# A Nanobody on the Helical Face of an Archaeal FeoC-Type Domain

The site examined here posed a mixed chemical problem. Greasy side chains lay exposed along the target's helices, inviting a hydrophobic binder surface, but lysines, a glutamate and free backbone groups lay close by. A binder had to cover the first without leaving the second unsatisfied.

The target was the transcriptional regulator HTH-type FeoC domain-containing protein from a Thermoprotei archaeon. The binder was a nanobody, a single antibody domain that makes its contacts mainly through three loops, CDR1 to CDR3. Structures and outcomes alike were computed, and no binding has been measured. Residues are numbered sequentially along each chain.

Target sequence: MVFNKILAILRMLNEEKTVDTYVISRKLRIPIEEVESLLGLLLSHGYIEQKEVAVSCHECPLRHSCPVAGRDTMRVYTITSKGKNLLEKRLRS

Starting nanobody sequence: QVQLVESGGGLVQPGGSLRLSCAASRSITNHNIVGWYRQAPGKERESVASHLTYFPPEYADSVKGRFTISRDNAKNTVYLQMNSLKPEDTAVYYCTTFNLALGEGSWGQGTQVTVSS

In silico complex, binder last:
């Protein structure tokens, strides 16, 4: 049911540092479009945060001389204190 | 704090229908999630129906096509229409609502449904 899916996503984020939508979809067996919709809901209500992190070659000898930052970003999700509080309360109901 | 009181349970024969009501003590218009759970003797509580505002309702496989969740915000009430009842539907039925913005939710005390000849 939908609330159980929300708790499962929050639990997964609480246990892992960074998780993308494809990992969530495969591990929880939830269609990717539904995962994206639930993540949007969780973001809008403050249960999770979205951060874009740069993918960089820290050991690249030309890193500082590159005139164009061709770095890709990746989207990661982290649980907030509000999200952790929801997880802690759900087990007692 | 929202208090929930279920009603509409009772004894019914197999194939019968019941409509459960869940009256809220305060407005539940801002409660994004409403749901019905049930617990039979000696079994764990299981989700029966849930509805997240703007999403399709979800049902347990055992009740799909027979049960319908709905709500009437003007009456502060959540409903469960139960048709084609089976003895396996015998349980205490609990209503729940949840406000995602506040992170707050409530449970009712339950109403007994007994399906028996």
């Amino acid at each position: 049911m939908v609330f159980n899916k929300i708790l499962a996503i929050l639990r997964m984020l609480n246990e892992e540092k960074t998780v993308d939508t494809y990992v969530i979809s495969r591990k929880l067996r939830i269609p990717i479009e539904e995962v994206e919709s639930l993540l949007g809901l969780l973001l809008s209500h403050g249960y999770i945060e979205q951060k874009e992190v740069a993918v960089s070659c820290h050991e690249c000898p030309l890193r500082h001389s590159c005139p164009v930052a061709g770095r890709d970003t990746m989207r990661v999700y982290t649980i907030t204190s509000k999200g952790k509080n929801l997880l802690e309360k759900r087990l007692r109901s | 704090q929202v208090q929930l009181v279920e009603s509409g349970g009772g004894l019914v024969q197999p194939g019968g229908s019941l409509r459960l009501s869940c009256a809220a003590s305060r407005s539940i218009t801002n409660h994004n999630i409403v749901g019905w759970y049930r617990q039979a003797p000696g079994k764990e509580r299981e989700s029966v129906a849930s509805h997240l505002t703007y999403f399709p309702p979800e049902y347990a496989d055992s009740v799909k096509g027979r049960f319908t969740i709905s709500r009437d915000n003007a009456k502060n009430t959540v409903y469960l229409q139960m048709n084609s009842l089976k003895p396996e539907d015998t349980a205490v039925y609990y209503c729940t609502t949840f406000n995602l913005a506040l992170g707050e939710g409530s449970w009712g005390q339950g109403t007994q449904v007994t399906v028996s000849s």

In the starting model, binder F98 and L100 in CDR3 covered target F3, L86, L41, H45 and Y47. I33 in CDR1 also met F3. In CDR2, L52 lay on V2 and L41, F55 on S37, and E58 paired with K5 while sitting near the like-charged E34. This was the first current lead.

## The hydrophobic contacts of CDR3, CDR1 and CDR2

The first mutant carried F to Y at position 98, in CDR3. From what the model says, this mutation likely diminished binding, and the lead stayed as it was. F98 had rested on target F3 and L86; with Y98 the model found no dependable placement. The added hydroxyl probably suited this greasy pocket poorly.

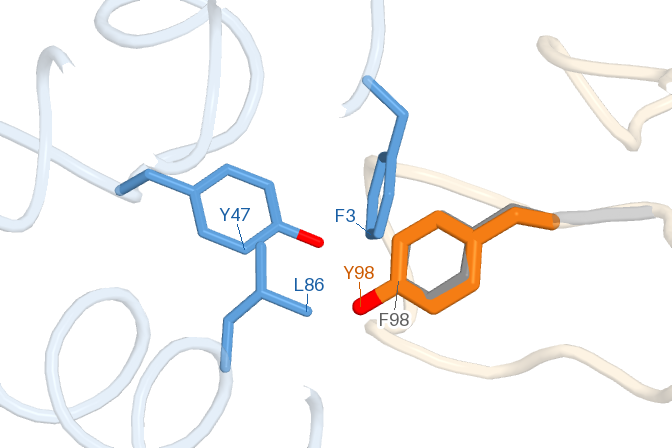
F to Y at position 98, near target F3, Y47 and L86; the old side chain is gray, the new one orange and the target's residues blue. Each close-up shows one of several predicted models, with close polar atoms joined by dashes; the text follows the consensus of the predictions, so the two can differ.

The next mutant combined N to S at position 32 in CDR1 with L to P at position 52 in CDR2. The pair was predicted to compromise affinity for the target, so neither mutation was kept. N32 had only grazed H45, whereas L52 had covered V2 and L41. Proline is smaller and more rigid than leucine, which may have mattered, but the two changes were not separated.

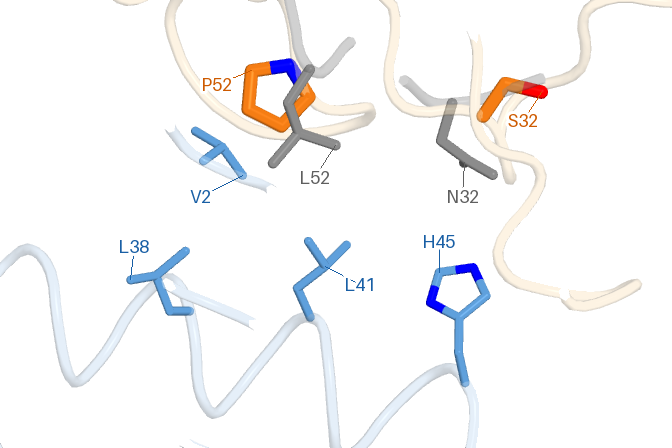
L to P at position 52 and N to S at position 32, near target V2, L38, L41 and H45.

Four mutations came together next: S to D at position 50, F to R at position 55, L to Y at position 100 and G to L at position 103. For this binder, the modeled association with the target was disfavored relative to the current lead, which was retained. F55 had touched S37, and L100 had covered L41, H45 and Y47 while its backbone hydrogen-bonded to Y47 and K82. S50 and G103 had made only light contacts. Charge and bulk entered at several points at once, so no single change could be blamed.

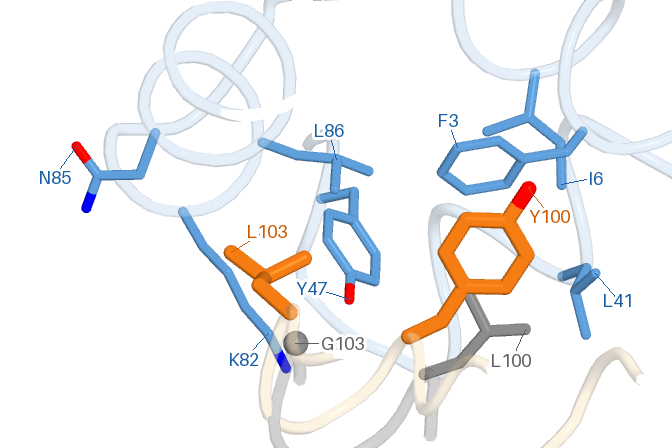
L to Y at position 100 and G to L at position 103, placed on the earlier design's pose, with target residues including L41, Y47, K82 and L86.

Another fourfold mutant carried I to W at position 33, L to F at position 52, F to N at position 98 and G to Y at position 103. Its predicted recognition of the target was poorer, and the lead was unchanged. Three hydrophobic contact residues had been altered: I33 on F3, L52 on V2 and L41, and F98 on F3 and L86. Polar N98 was a plausible contributor, though this mutant could not isolate it.

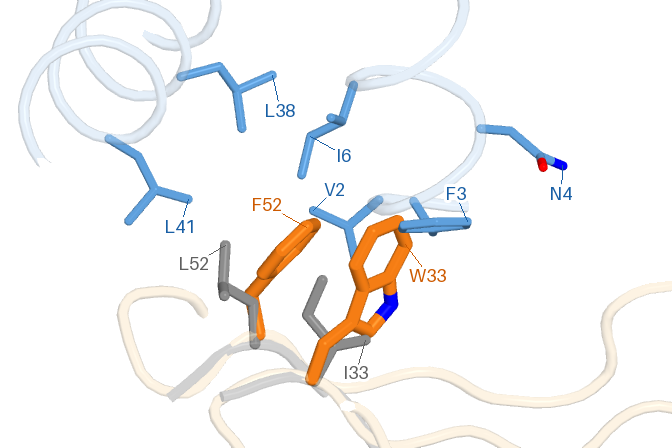
L to F at position 52 and I to W at position 33, placed on the earlier design's pose, with target residues including V2, F3, L38 and L41.

## The charged contact of E58, and F98 again

The following mutant paired E to S at position 58 in CDR2 with A to T at position 101 in CDR3. Predicted affinity decreased with the current lead as reference, and both mutations were dropped. E58 had formed a salt bridge with target K5, hydrogen-bonded to the backbone of V2, and lain against M1 and V2. Serine is shorter and uncharged, so it could not have kept the salt bridge. A101 had offered only a backbone hydrogen bond to K82, and its share in the result remained unknown.

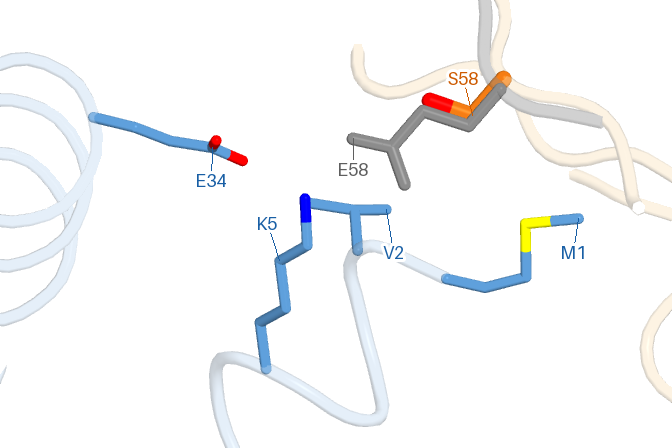
E to S at position 58, placed on the earlier design's pose, near target M1, V2, K5 and E34.

F to N at position 98 was then tested alone. From what the model says, it likely diminished binding, and F98 remained in the lead. Asparagine is smaller and polar, a poor substitute for an aromatic ring resting on F3 and L86. Together with the earlier tyrosine mutant, this suggested that the pocket disfavored added polarity.

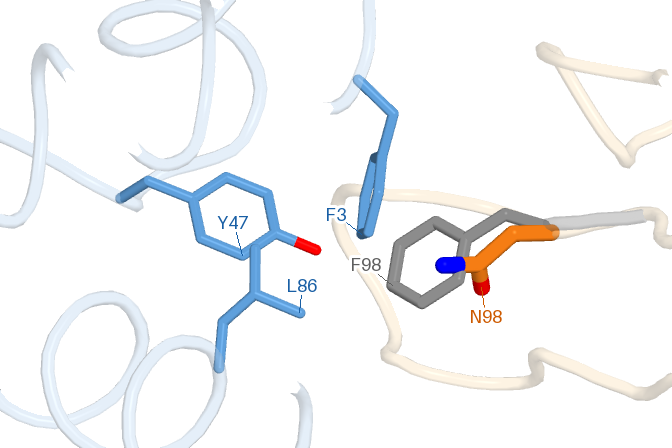
F to N at position 98, placed on the earlier design's pose, near target F3, Y47 and L86.

## The CDR2 surface

Two CDR2 mutations came next, L to E at position 52 and Y to W at position 59. Together they were predicted to boost affinity for the target, and both were carried forward. E52 still lay against V2 and L41, and W59, like Y59, only brushed M1. Elsewhere F55 gained contact with L41, while E58 lost its packing on V2. These mixed shifts did not clearly explain the gain, nor show which mutation produced it.

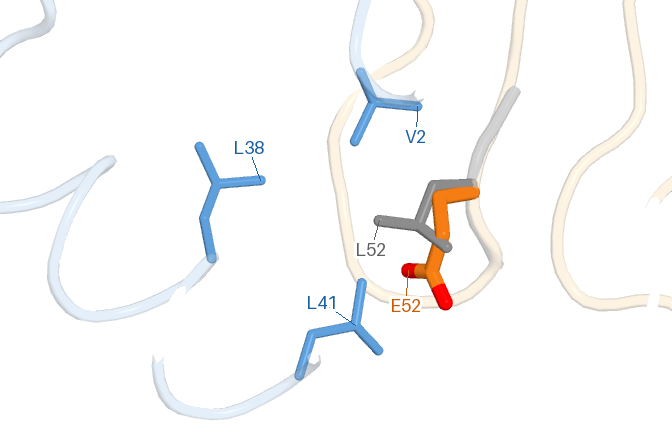
L to E at position 52, near target V2, L38 and L41.

Y to G at position 54, also in CDR2, was tested on this new lead. The modeled association with the target was strongly disfavored relative to the lead, so Y54 stayed. Y54 had made no steady contact with the target, and the contacts therefore did not explain the size of the loss.

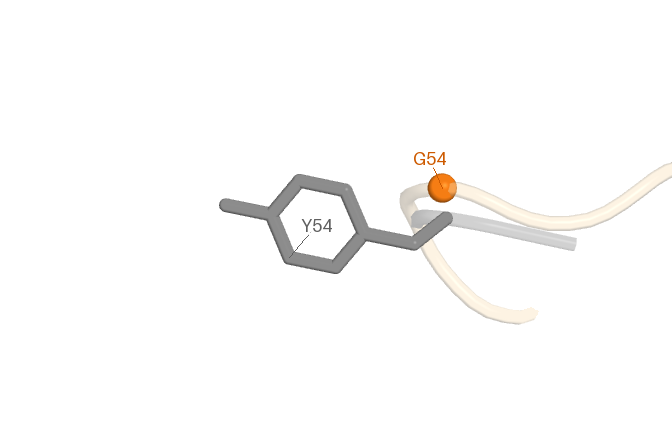
Y to G at position 54, placed on the earlier design's pose, with no target residue close enough to be drawn.

S to D at position 50 now appeared by itself. Predicted recognition of the target was better, and D50 joined E52 and W59 in the lead. S50 had touched only M1; D50 met M1 and V2, and its side chain hydrogen-bonded to the backbone of V2 and F3. E58 also gained a hydrogen bond to the backbone of M1. A short, charged side chain probably suited these exposed backbone groups.

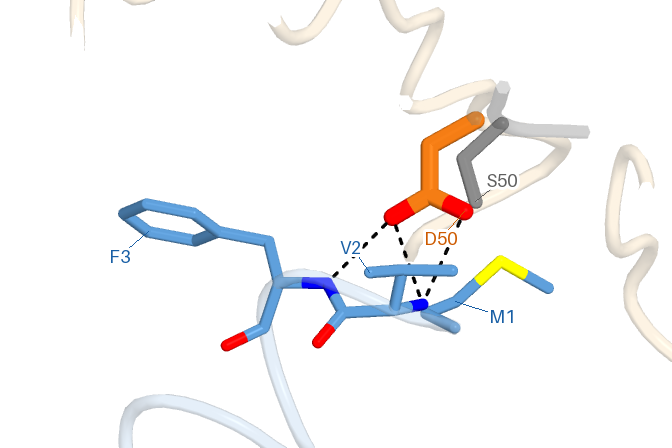
S to D at position 50, near target M1, V2 and F3.

## Hydrophobic and acidic contacts changed together

The next mutant combined F to V at position 55, E to D at position 58, F to L at position 98 and L to N at position 102. Its predicted affinity fell sharply with the lead as reference, and none of the four was kept. F55, E58 and F98 all contacted the target, while L102 made no steady contact. Valine is smaller than phenylalanine, and aspartate is shorter than glutamate, so both may have reached their partners less well. The mutant could not divide the loss among its changes.

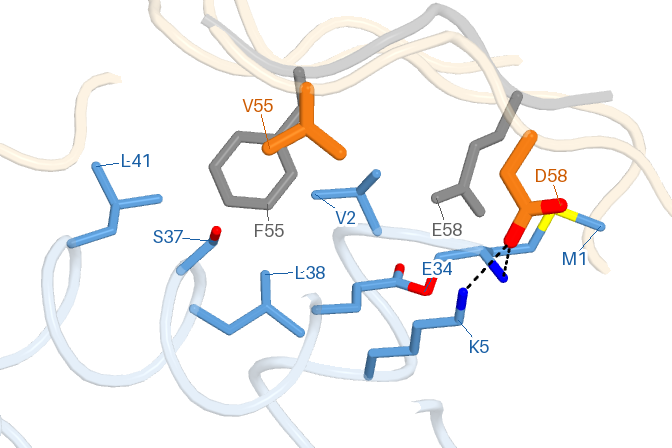
E to D at position 58 and F to V at position 55, with target residues including V2, K5, S37 and L41.

W to D at position 59 followed. From what the model says, it likely enhanced binding, and D59 entered the lead. Both side chains only skimmed target M1, and E58 even lost its hydrogen bond to the backbone of V2. The listed contacts did not account for the improvement.

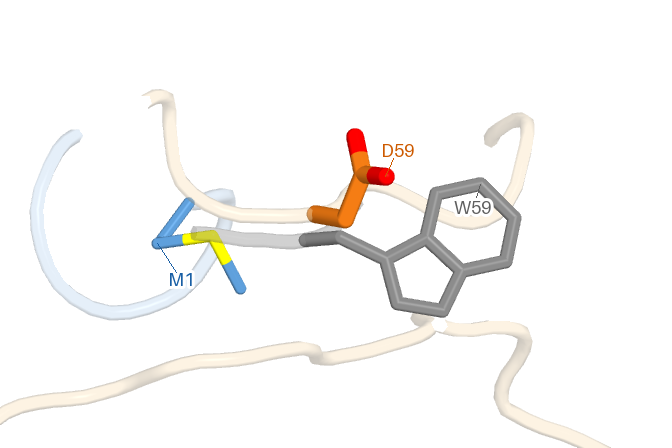
W to D at position 59, near target M1.

## Across all three loops

One mutant then spanned the three loops: H to I at position 31, E to L at position 52, Y to G at position 54 and A to E at position 101. The set was predicted to boost affinity for the target, and all four were carried forward, returning position 52 to its original leucine. L52 kept the contacts with V2 and L41. E101 kept the backbone hydrogen bond to K82 and added a hydrogen bond to H45, a polar pairing that may have helped. I33 regained contact with F3, and E58 its hydrogen bond to the V2 backbone. I31 and G54 made no steady contact. G54 had fared badly alone on an earlier lead, so its effect may depend on its surroundings.

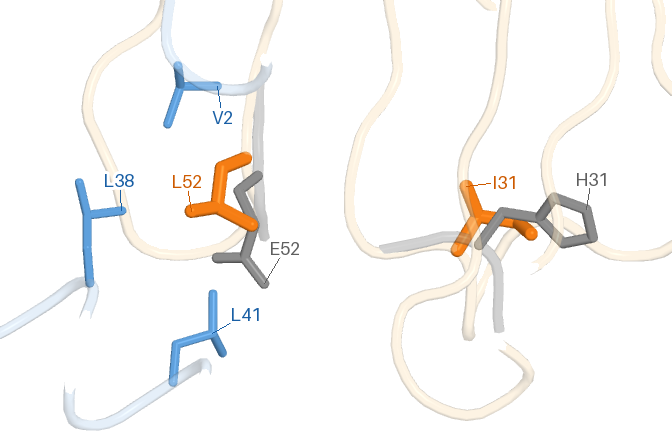
E to L at position 52 and H to I at position 31, near target V2, L38 and L41.

## Position 50 and its neighbors

D to Y at position 50 was tested alone. For this binder, the modeled association with the target was strongly disfavored relative to the lead, and D50 stayed. Tyrosine is far larger and lacks the negative charge, so it probably could not replace aspartate beside M1, V2 and F3.

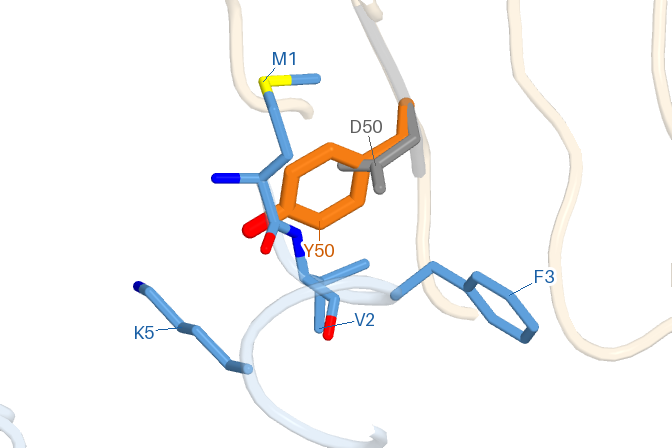
D to Y at position 50, placed on the earlier design's pose, near target M1, V2, F3 and K5.

A fourfold mutant carried D to N at position 50, L to F at position 52, E to D at position 58 and L to A at position 100. Predicted recognition of the target was much poorer, and the lead was unchanged. All four positions were contact sites. N50 lost the charge, D58 was shorter and A100 much smaller, but their separate costs could not be known.

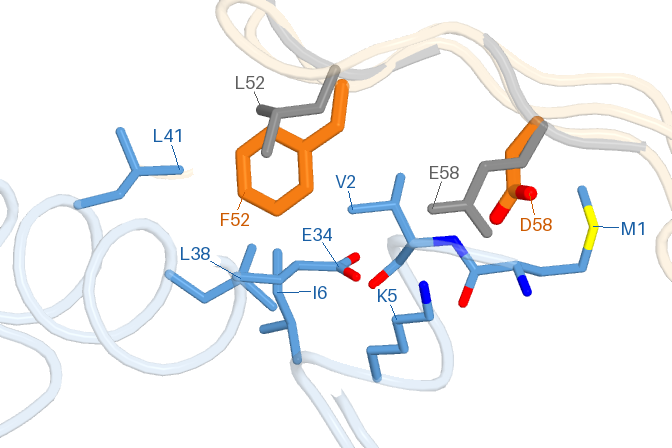
E to D at position 58 and L to F at position 52, placed on the earlier design's pose, with target residues including V2, K5, E34 and L41.

D to L at position 50 was another single mutation. Predicted affinity decreased greatly with the lead as reference, so D50 was retained. Leucine's side chain cannot form hydrogen bonds, which probably left the backbone of V2 and F3 without its partner.

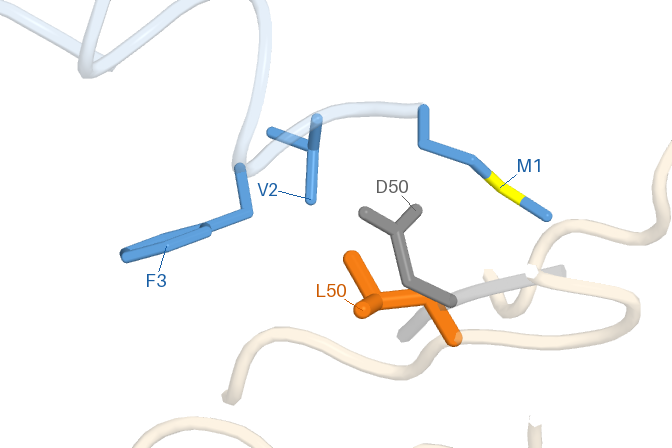
D to L at position 50, near target M1, V2 and F3.

Next, D to V at position 50 was joined with E to R at position 58. From what the model says, the pair likely diminished binding by a large margin, and neither was kept. Valine could not hydrogen-bond through its side chain, and R58 placed a positive charge where E58 had paired with K5. Both changes plausibly hurt, though they were not separated.

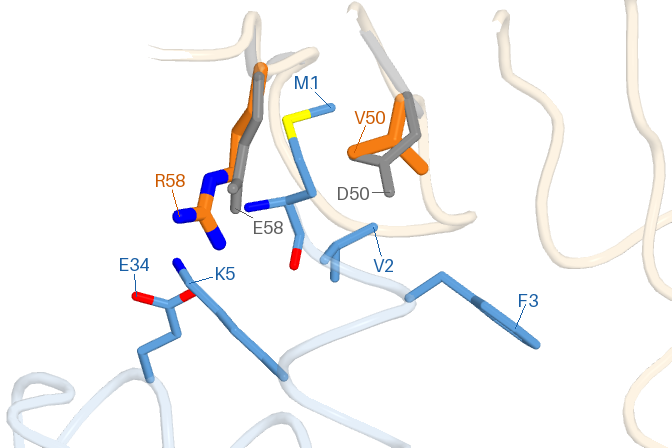
E to R at position 58 and D to V at position 50, placed on the earlier design's pose, with target residues including V2, F3, K5 and E34.

## I33 and L100

I to Y at position 33, in CDR1, was predicted to spare affinity for the target, scarcely changing it, and the lead kept I33. Y33 still covered F3 and also touched V2. Its aromatic ring probably offered enough hydrophobic surface to stand in for isoleucine.

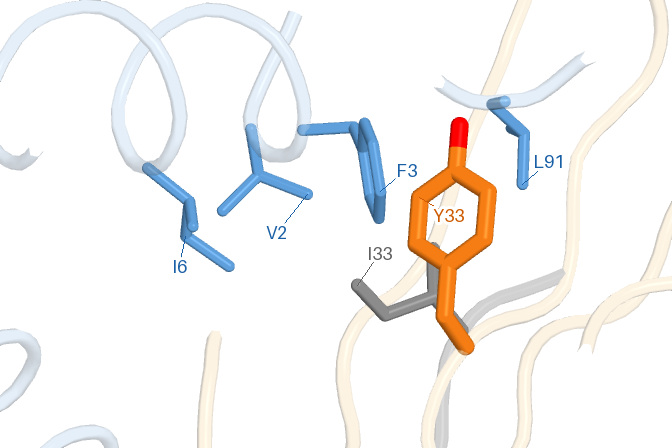
I to Y at position 33, near target V2, F3, I6 and L91.

L to Y at position 100, in CDR3, was also tested alone. The modeled association with the target was strongly disfavored relative to the lead, and L100 remained. Leucine had lain among L41, H45 and Y47, with its backbone hydrogen-bonded to Y47 and K82. The larger, more polar tyrosine probably fitted that space poorly.

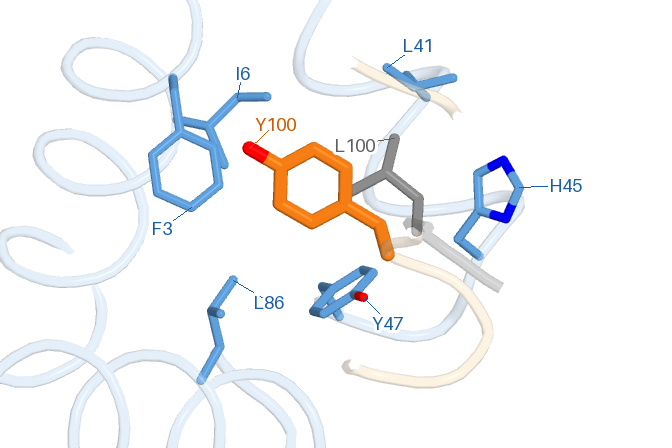
L to Y at position 100, placed on the earlier design's pose, with target residues including L41, H45, Y47 and L86.

The best design overall was therefore the lead formed by the four mutations across the three loops. It differed from the start by I31, D50, G54, D59 and E101, and was predicted to bind far better.

Final nanobody sequence: QVQLVESGGGLVQPGGSLRLSCAASRSITNINIVGWYRQAPGKERESVADHLTGFPPEDADSVKGRFTISRDNAKNTVYLQMNSLKPEDTAVYYCTTFNLELGEGSWGQGTQVTVSS

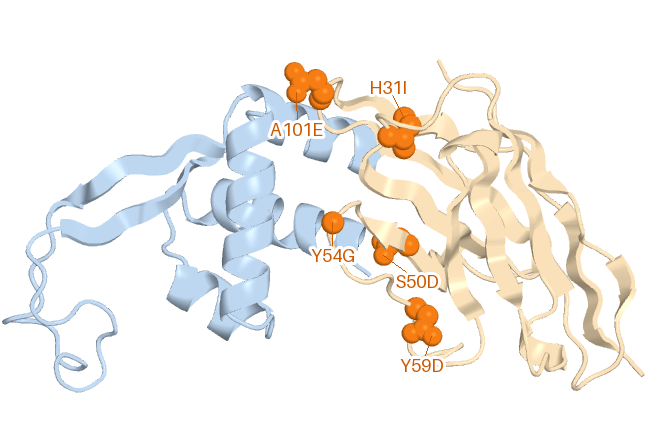
The whole final complex, with the target pale blue, the binder pale orange and the side chains that differ from the start shown as orange spheres.

## What this target wants from a binder

The predictions favor a hydrophobic core flanked by well-placed acids. Position 98 is best served by phenylalanine against target F3 and L86; tyrosine and asparagine each fared worse alone. Position 100 favors leucine among L41, H45 and Y47, and tyrosine is best avoided there. Position 33 accepts isoleucine or tyrosine over F3.

Position 50 calls most clearly for aspartate, which engages the backbone of V2 and F3. Tyrosine and leucine were each strongly disfavored there, and asparagine and valine appeared only in failing combinations. At position 58, glutamate is the prudent choice opposite K5: serine, aspartate and arginine all accompanied losses, though never alone. Phenylalanine at position 55 deserves similar, equally provisional, respect.

Other positions call for more caution. Leucine and glutamate both appeared at position 52 in improved designs, while glutamate at position 101 may help through H45, though it was never isolated. Aspartate at position 59 was favored over tryptophan without a clear contact-based reason, and glycine at position 54 gave conflicting results. Overall, the predictions favor keeping the greasy contacts greasy, placing acids where the target offers backbone groups or a lysine, and avoiding bulk or lost charge at position 50.